The target is the hydrogenase nickel incorporation protein HypA from Clostridia.

Target sequence: MIRTVVCQREGCCGNKFYIETIDNNLEVTCKECGSKYLFDVSYYDFVMLSNCSSCNNDTFKLFRDVEKEGIYAKCSECGEPPEKIYIDADGIQVSYEGKLLHDIKELMYQVDQRVCNLEIKVESMEHSQEVLEESLAYINKYIVDQR

Starting binder sequence: GQTETFNLPLGRRVRIEVEFESDGRRRIIIEVFDENGQIIKRLRMRIKPPTRPLILFLELPGGARVRIEIYADEIIVIFESPNEIVIFRMPLVQ

This is the structural model for those sequences.
């Protein structure tokens, strides 16, 4: 479900915002009243330009996807999204596709490491079980031979 | 605050404003102007001092671009086009 974001200040009905990047967050400022709101975009390492690349307008309308917990912007005049600059872990601009691919590879590497660790733990448990089974067999044999 | 304006080839300009905030962040505003004085790119950010340089590319008409390198103690602006490269340095003073 997509919802339009409006200024939450009492008595304000503003729906046009200026955009600024703060670390891993998006700060928006209502054009009508100047109230500031912070949106967490820490999942994405990008910087968003503060003016529309198509028409140079500097205010945006905001939309929230409640189900995906995402927020996106469109130029208040022409409707184009603001330009985004994606940045890798070394602080260097990369394409969106390149960043996505890198993040997927890193996740797969982390999953592989966890699988390897689990395999080591399972092997250790199997060894411990074998030792216990051998001990029980010895004890049982000892008990039977005493008869 | 600190403000510098750099003249680019063909009458264009880059303006950079930096303000150090009490929490250690830098408020950085980068604006690129065309030959008519119109802003064509504007970037506003507030960041902690970078441990690695932040490198951004702003594309311009005519196959040109501006590379912005943001260090903890300086900003380097590099205008690149098929015909020339121009480099500017903005040391940051707190």

All structures and outcomes here come from computed predictions of the interface, not from measurements.

## Variant 1: I47R

The binder's Ile47, on strand 4, only grazed the target's Asp23. Changing it to arginine was predicted to be strongly beneficial, and this variant became the template, the design on which further changes were made.

Arg47 formed a hydrogen bond to the Asp23 backbone and a salt bridge with the target's Asp45. A long, positive side chain probably suited these acidic loops better than a short hydrocarbon.

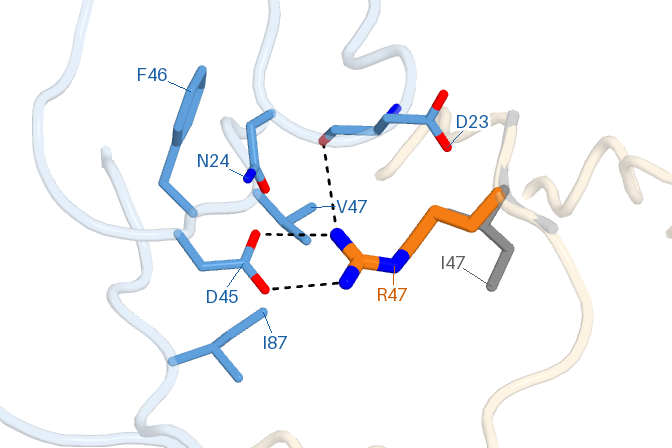
I47R near the target's Asp23 and Asp45, with the old side chain in gray, the new one in orange and target residues in blue. The close-ups each come from a single predicted structure, whose polar contacts are dashed; the text goes by what most predictions agree on, which may be fewer bonds.

## Variant 2: K41Q

Also on strand 4, Lys41 lay against the target's Leu49 and formed a salt bridge with its Glu83. With glutamine there, the binder was much less likely to bind, by the model, and the template kept lysine.

The variant could not be placed reliably on the target. Glutamine is shorter and uncharged, so losing the salt bridge was a plausible cause.

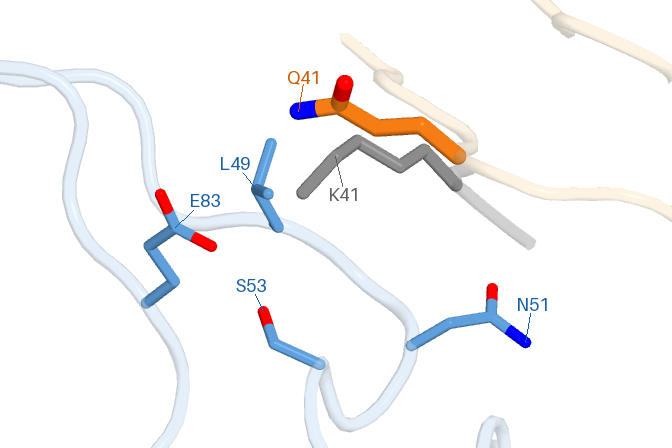
K41Q beside the target's Leu49 and Glu83.

## Variant 3: R25Y

Arg25, on the binder's strand 3, touched the target's Ile22 and paired with the charge of its Asp23. Tyrosine was predicted to be neutral and was not carried forward.

Tyr25 rested against Asp23 and hydrogen-bonded to it, which may have made up for the lost salt bridge.

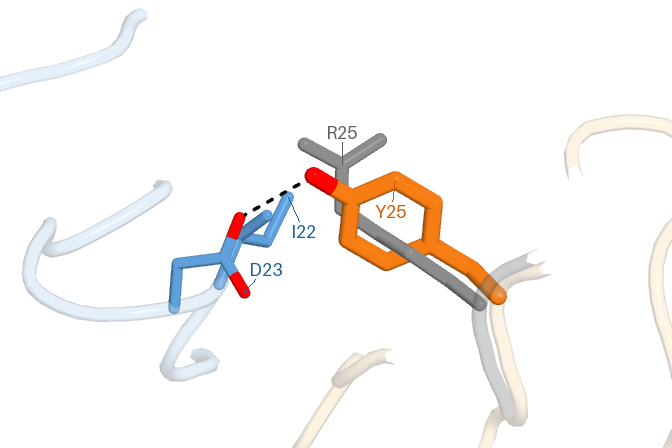
R25Y with the target's Ile22 and Asp23.

## Variant 4: R46Y

The binder's Arg46 lay across the target's Glu20 and Ile22 and formed a salt bridge with Glu27, while its backbone bonded to those of Thr21 and Asp23. Tyrosine was predicted to destabilize the complex severely, so arginine stayed.

No dependable binding arrangement emerged. A rigid, neutral ring was probably a poor substitute for a flexible positive side chain near these glutamates.

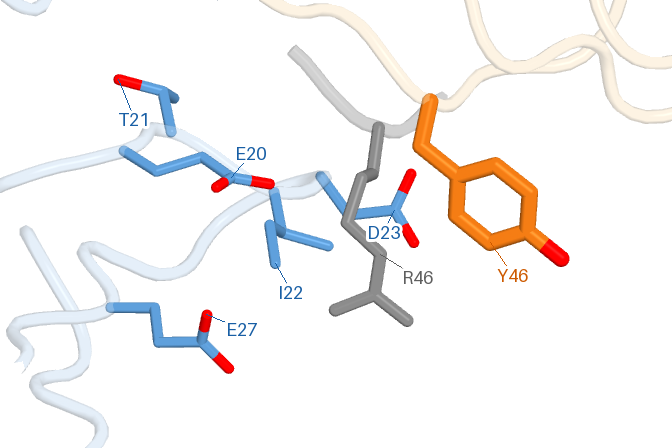
R46Y near the target's Glu20, Ile22 and Glu27.

## Variant 5: I68L

Ile68, on the binder's strand 6, had no lasting contact with the target. The leucine variant was predicted to bind better and became the template.

Leu68 made no steady contact either, so the interface did not explain the gain.

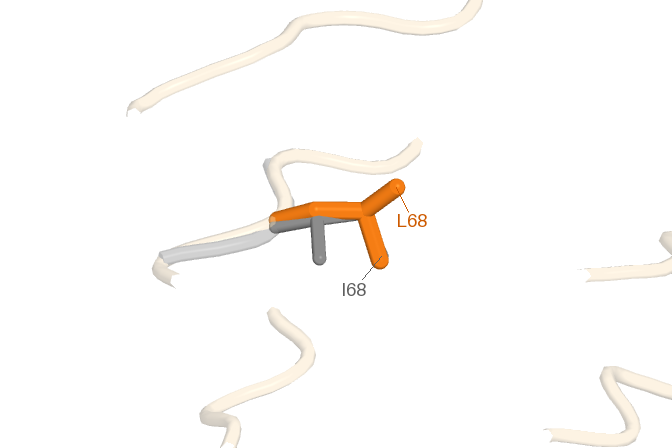
I68L, with no target residue close enough to be drawn.

## Variant 6: K41N

This change put asparagine in place of Lys41, the partner of the target's Leu49 and Glu83. The model judged it deleterious, and it was dropped.

Asn41 merely brushed the target's Leu49 and Asn51, and the salt bridge was gone. Together with K41Q, this suggested a need for lysine's reach and charge.

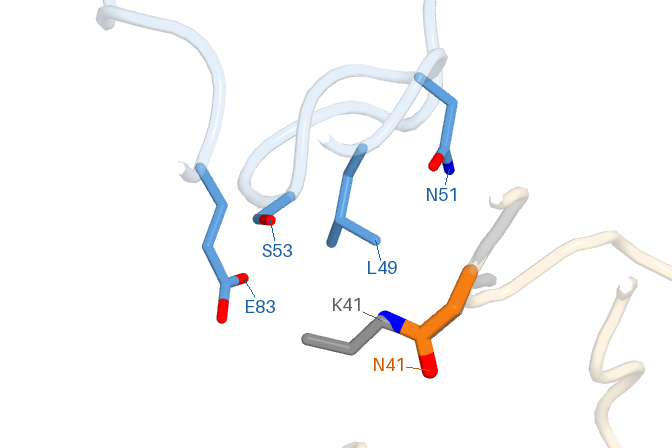
K41N among the target's Leu49, Asn51 and Glu83.

## Variant 7: R25K+R42E+L58S

In the template, Arg25 paired with the target's Asp23, and Leu58 on strand 5 lightly touched its Leu49 and Ile85. Arg42, on strand 4, lay along the target's Ser50 and Asn51, held both through backbone hydrogen bonds, and formed a salt bridge with Asp58. The combination was predicted to be highly damaging and was discarded.

Its position on the target was uncertain. Reversing the charge facing Asp58 could have caused repulsion, but no change was tested alone.

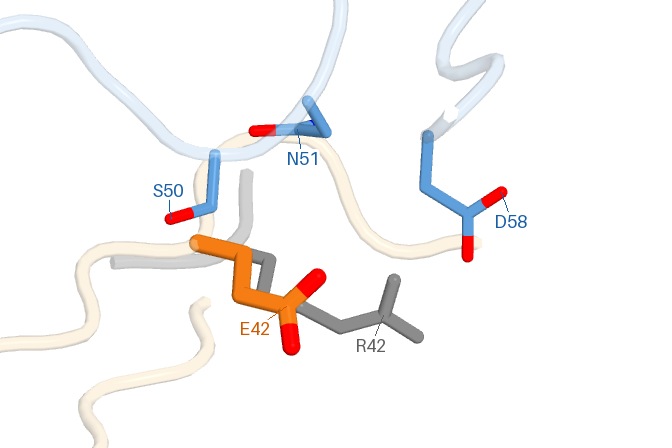
R42E with the target's Ser50, Asn51 and Asp58.

## Variant 8: L54V

Leu54, on the binder's strand 5, nestled against the target's Ile87 and Gly91. Predicted binding was far worse with valine, and the template was unchanged.

Val54 scarcely reached either residue, and the binder's Met45 also lost contact with the target's Val47. Valine is hydrophobic too, but was apparently too short to fill this space.

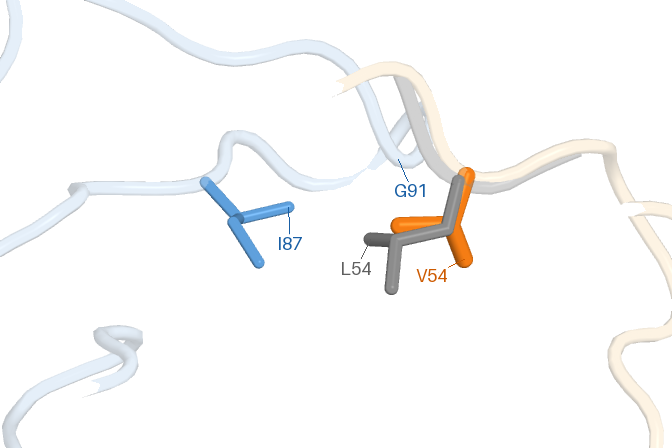
L54V facing the target's Ile87 and Gly91.

## Variant 9: I16V+R27H+P53A

The binder's Ile16, on strand 2, made no steady target contact. Arg27, on strand 3, formed a salt bridge with the target's Glu20, and Pro53, in a loop, skimmed its Asp90 and Gly91. Together the changes were predicted to be advantageous, and all three entered the template.

His27 sat against Glu20 and hydrogen-bonded to it. Val16 still had no steady contact, Ala53 touched the target as lightly as proline had, and the binder's Arg52 stopped leaning on Asp90. The histidine's fit may have helped, but the gain could not be assigned to any one change.

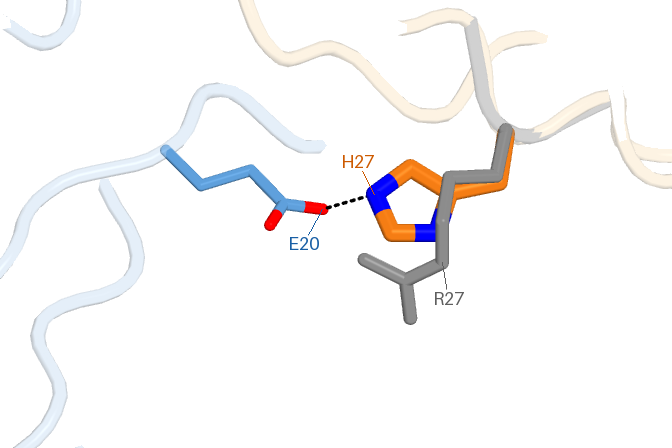
R27H beside the target's Glu20.

## Variant 10: A53G+L56A+F57Y

The binder's Ala53 grazed the target's Asp90 and Gly91. On strand 5, Leu56 met the target's Ile87, while Phe57 lay against its Gln93 and bonded to it through the backbone. This variant was less likely to bind, by the model, and was set aside.

Gly53 and Tyr57 preserved the earlier contacts. Ala56 touched the target's Ile85 instead of Ile87, and the binder's Leu54 lost its contact with Gly91. Reduced hydrophobic packing was a possible cause, though glycine could also have loosened the loop.

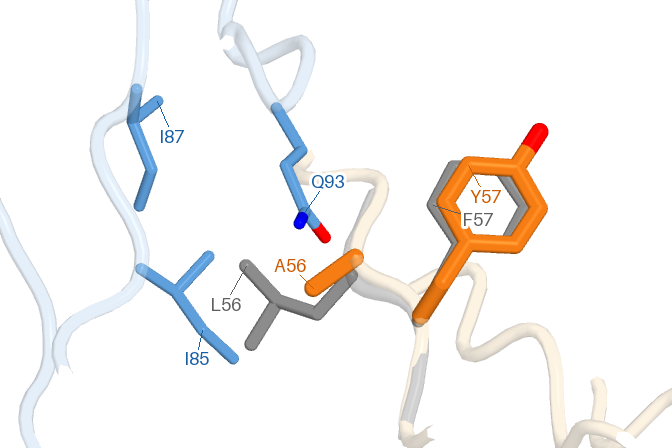
F57Y and L56A near the target's Ile85, Ile87 and Gln93.

## Variant 11: K41H+L43M+M45K

These changes all fell on strand 4. Lys41 engaged the target's Leu49 and Glu83, Leu43 covered its Val47 and Leu49, and Met45 also met Val47. A large destabilization of the complex was predicted, and none of the changes was kept.

The model found no trustworthy placement for this binder. Losing Lys41 had already been costly in the predictions, and a charged lysine beside Val47 may have added a penalty, but the effects could not be separated.

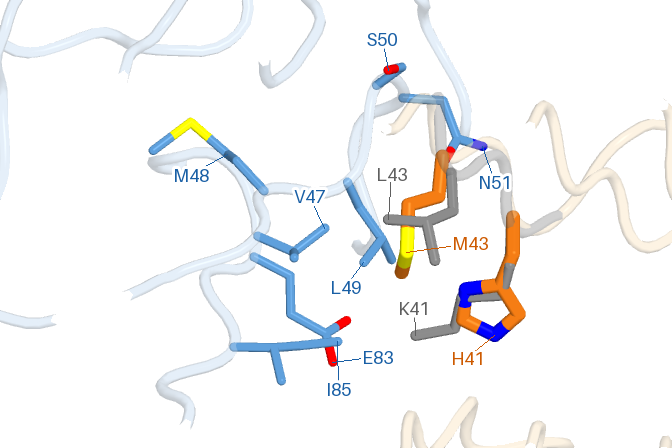
K41H and L43M near the target's Val47, Leu49 and Glu83, with the variant laid onto the earlier design's pose.

## Variant 12: R46D

The template's Arg46 rested on the target's Glu20 and Ile22, with backbone bonds to Thr21 and Asp23. Aspartate was predicted to be strongly deleterious and was rejected.

Asp46 retained those backbone bonds and the Ile22 contact, but brought a negative charge close to Glu20. Repulsion probably contributed, although the tyrosine result suggested that losing arginine was costly in itself.

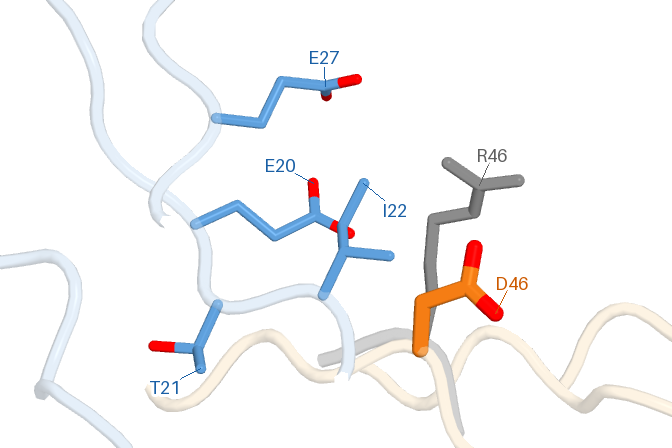
R46D with the target's Glu20, Thr21, Ile22 and Glu27.

## Variant 13: F57N

The binder's Phe57 contacted the target's Gln93 through both its ring and a backbone hydrogen bond. The model predicted that asparagine would be tolerated, with no real gain, so phenylalanine remained.

Asn57 kept the backbone bond and traded the packing for a side-chain hydrogen bond to Gln93. An aromatic ring seemed dispensable here.

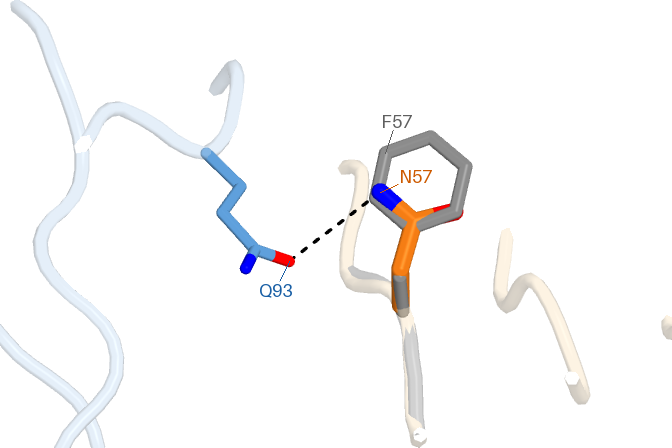
F57N next to the target's Gln93.

## Variant 14: R42Q+L43A+R46E

Along strand 4, Arg42 engaged the target's Ser50, Asn51 and Asp58, Leu43 its Val47 and Leu49, and Arg46 the stretch from Glu20 to Asp23. The variant was predicted to bind far worse and went no further.

Gln42 made only glancing contact with Ser50 and Asn51, as did Ala43 with Ser50. Glu46 still touched Ile22, but sat near the like-charged Glu20 and lacked the backbone bonds. The binder's Lys41, Arg47 and Leu54 lost contacts too, suggesting a broad loosening that could not be traced to one change.

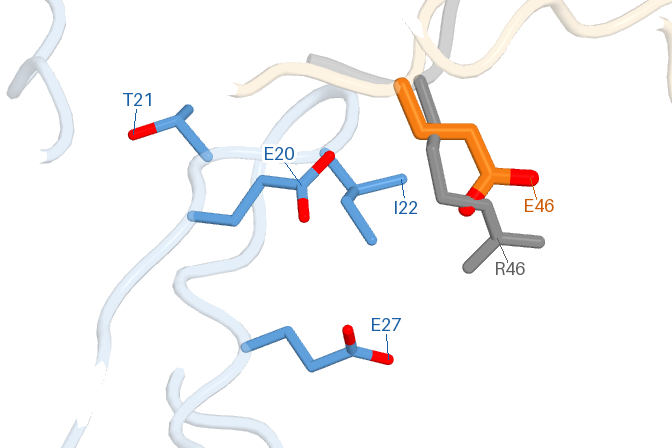
R46E near the target's Glu20, Ile22 and Glu27.

## Variant 15: I40V

Ile40, on the binder's strand 4, hydrogen-bonded to the target's Asn51 through its backbone. Valine left predicted binding about the same and was not adopted.

Val40 made the same bond, as expected for a contact that does not involve the side chain.

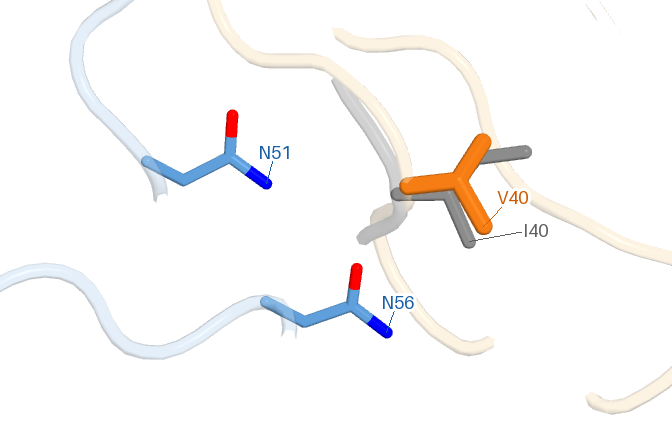
I40V near the target's Asn51 and Asn56.

## What this target wants from a binder

The best design overall was variant 9, carrying I16V+R27H+I47R+P53A+I68L. It was predicted to bind far better than the starting binder, with a confidently modelled interface.

Final binder sequence: GQTETFNLPLGRRVRVEVEFESDGRRHIIIEVFDENGQIIKRLRMRRKPPTRALILFLELPGGARVRLEIYADEIIVIFESPNEIVIFRMPLVQ

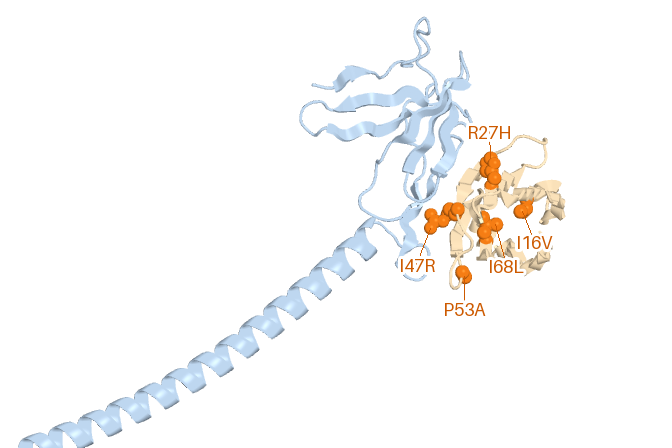
The final complex, with the target in pale blue, the binder in pale orange and side chains that differ from the start as orange spheres.

Binder strands 4 and 5 carried most of the interface. Backbone-to-backbone hydrogen bonds joined Arg42 to the target's Ser50, Arg44 and Arg46 to its Thr21 to Asp23 stretch, and Ile55 to its Gly91 and Gln93.

The predictions favored long, positive side chains on strand 4: Lys41 facing the target's Glu83, Arg46 beside Glu20, and Arg47 reaching Asp45. Arg42 and Arg44 added salt bridges to Asp58 and Glu20, though neither was changed alone. Leucine was favored at binder position 54, against the target's Ile87. The best design also retained hydrophobic Leu43, Met45 and Leu56 against the target's Val47, Leu49 and Ile87, with support only from combined changes.

Binder positions 25, 40 and 57 were more forgiving, and histidine at 27 could partner the target's Glu20. The predictions argued against neutral amides at 41, an acid or tyrosine at 46, and shortening the leucine at 54.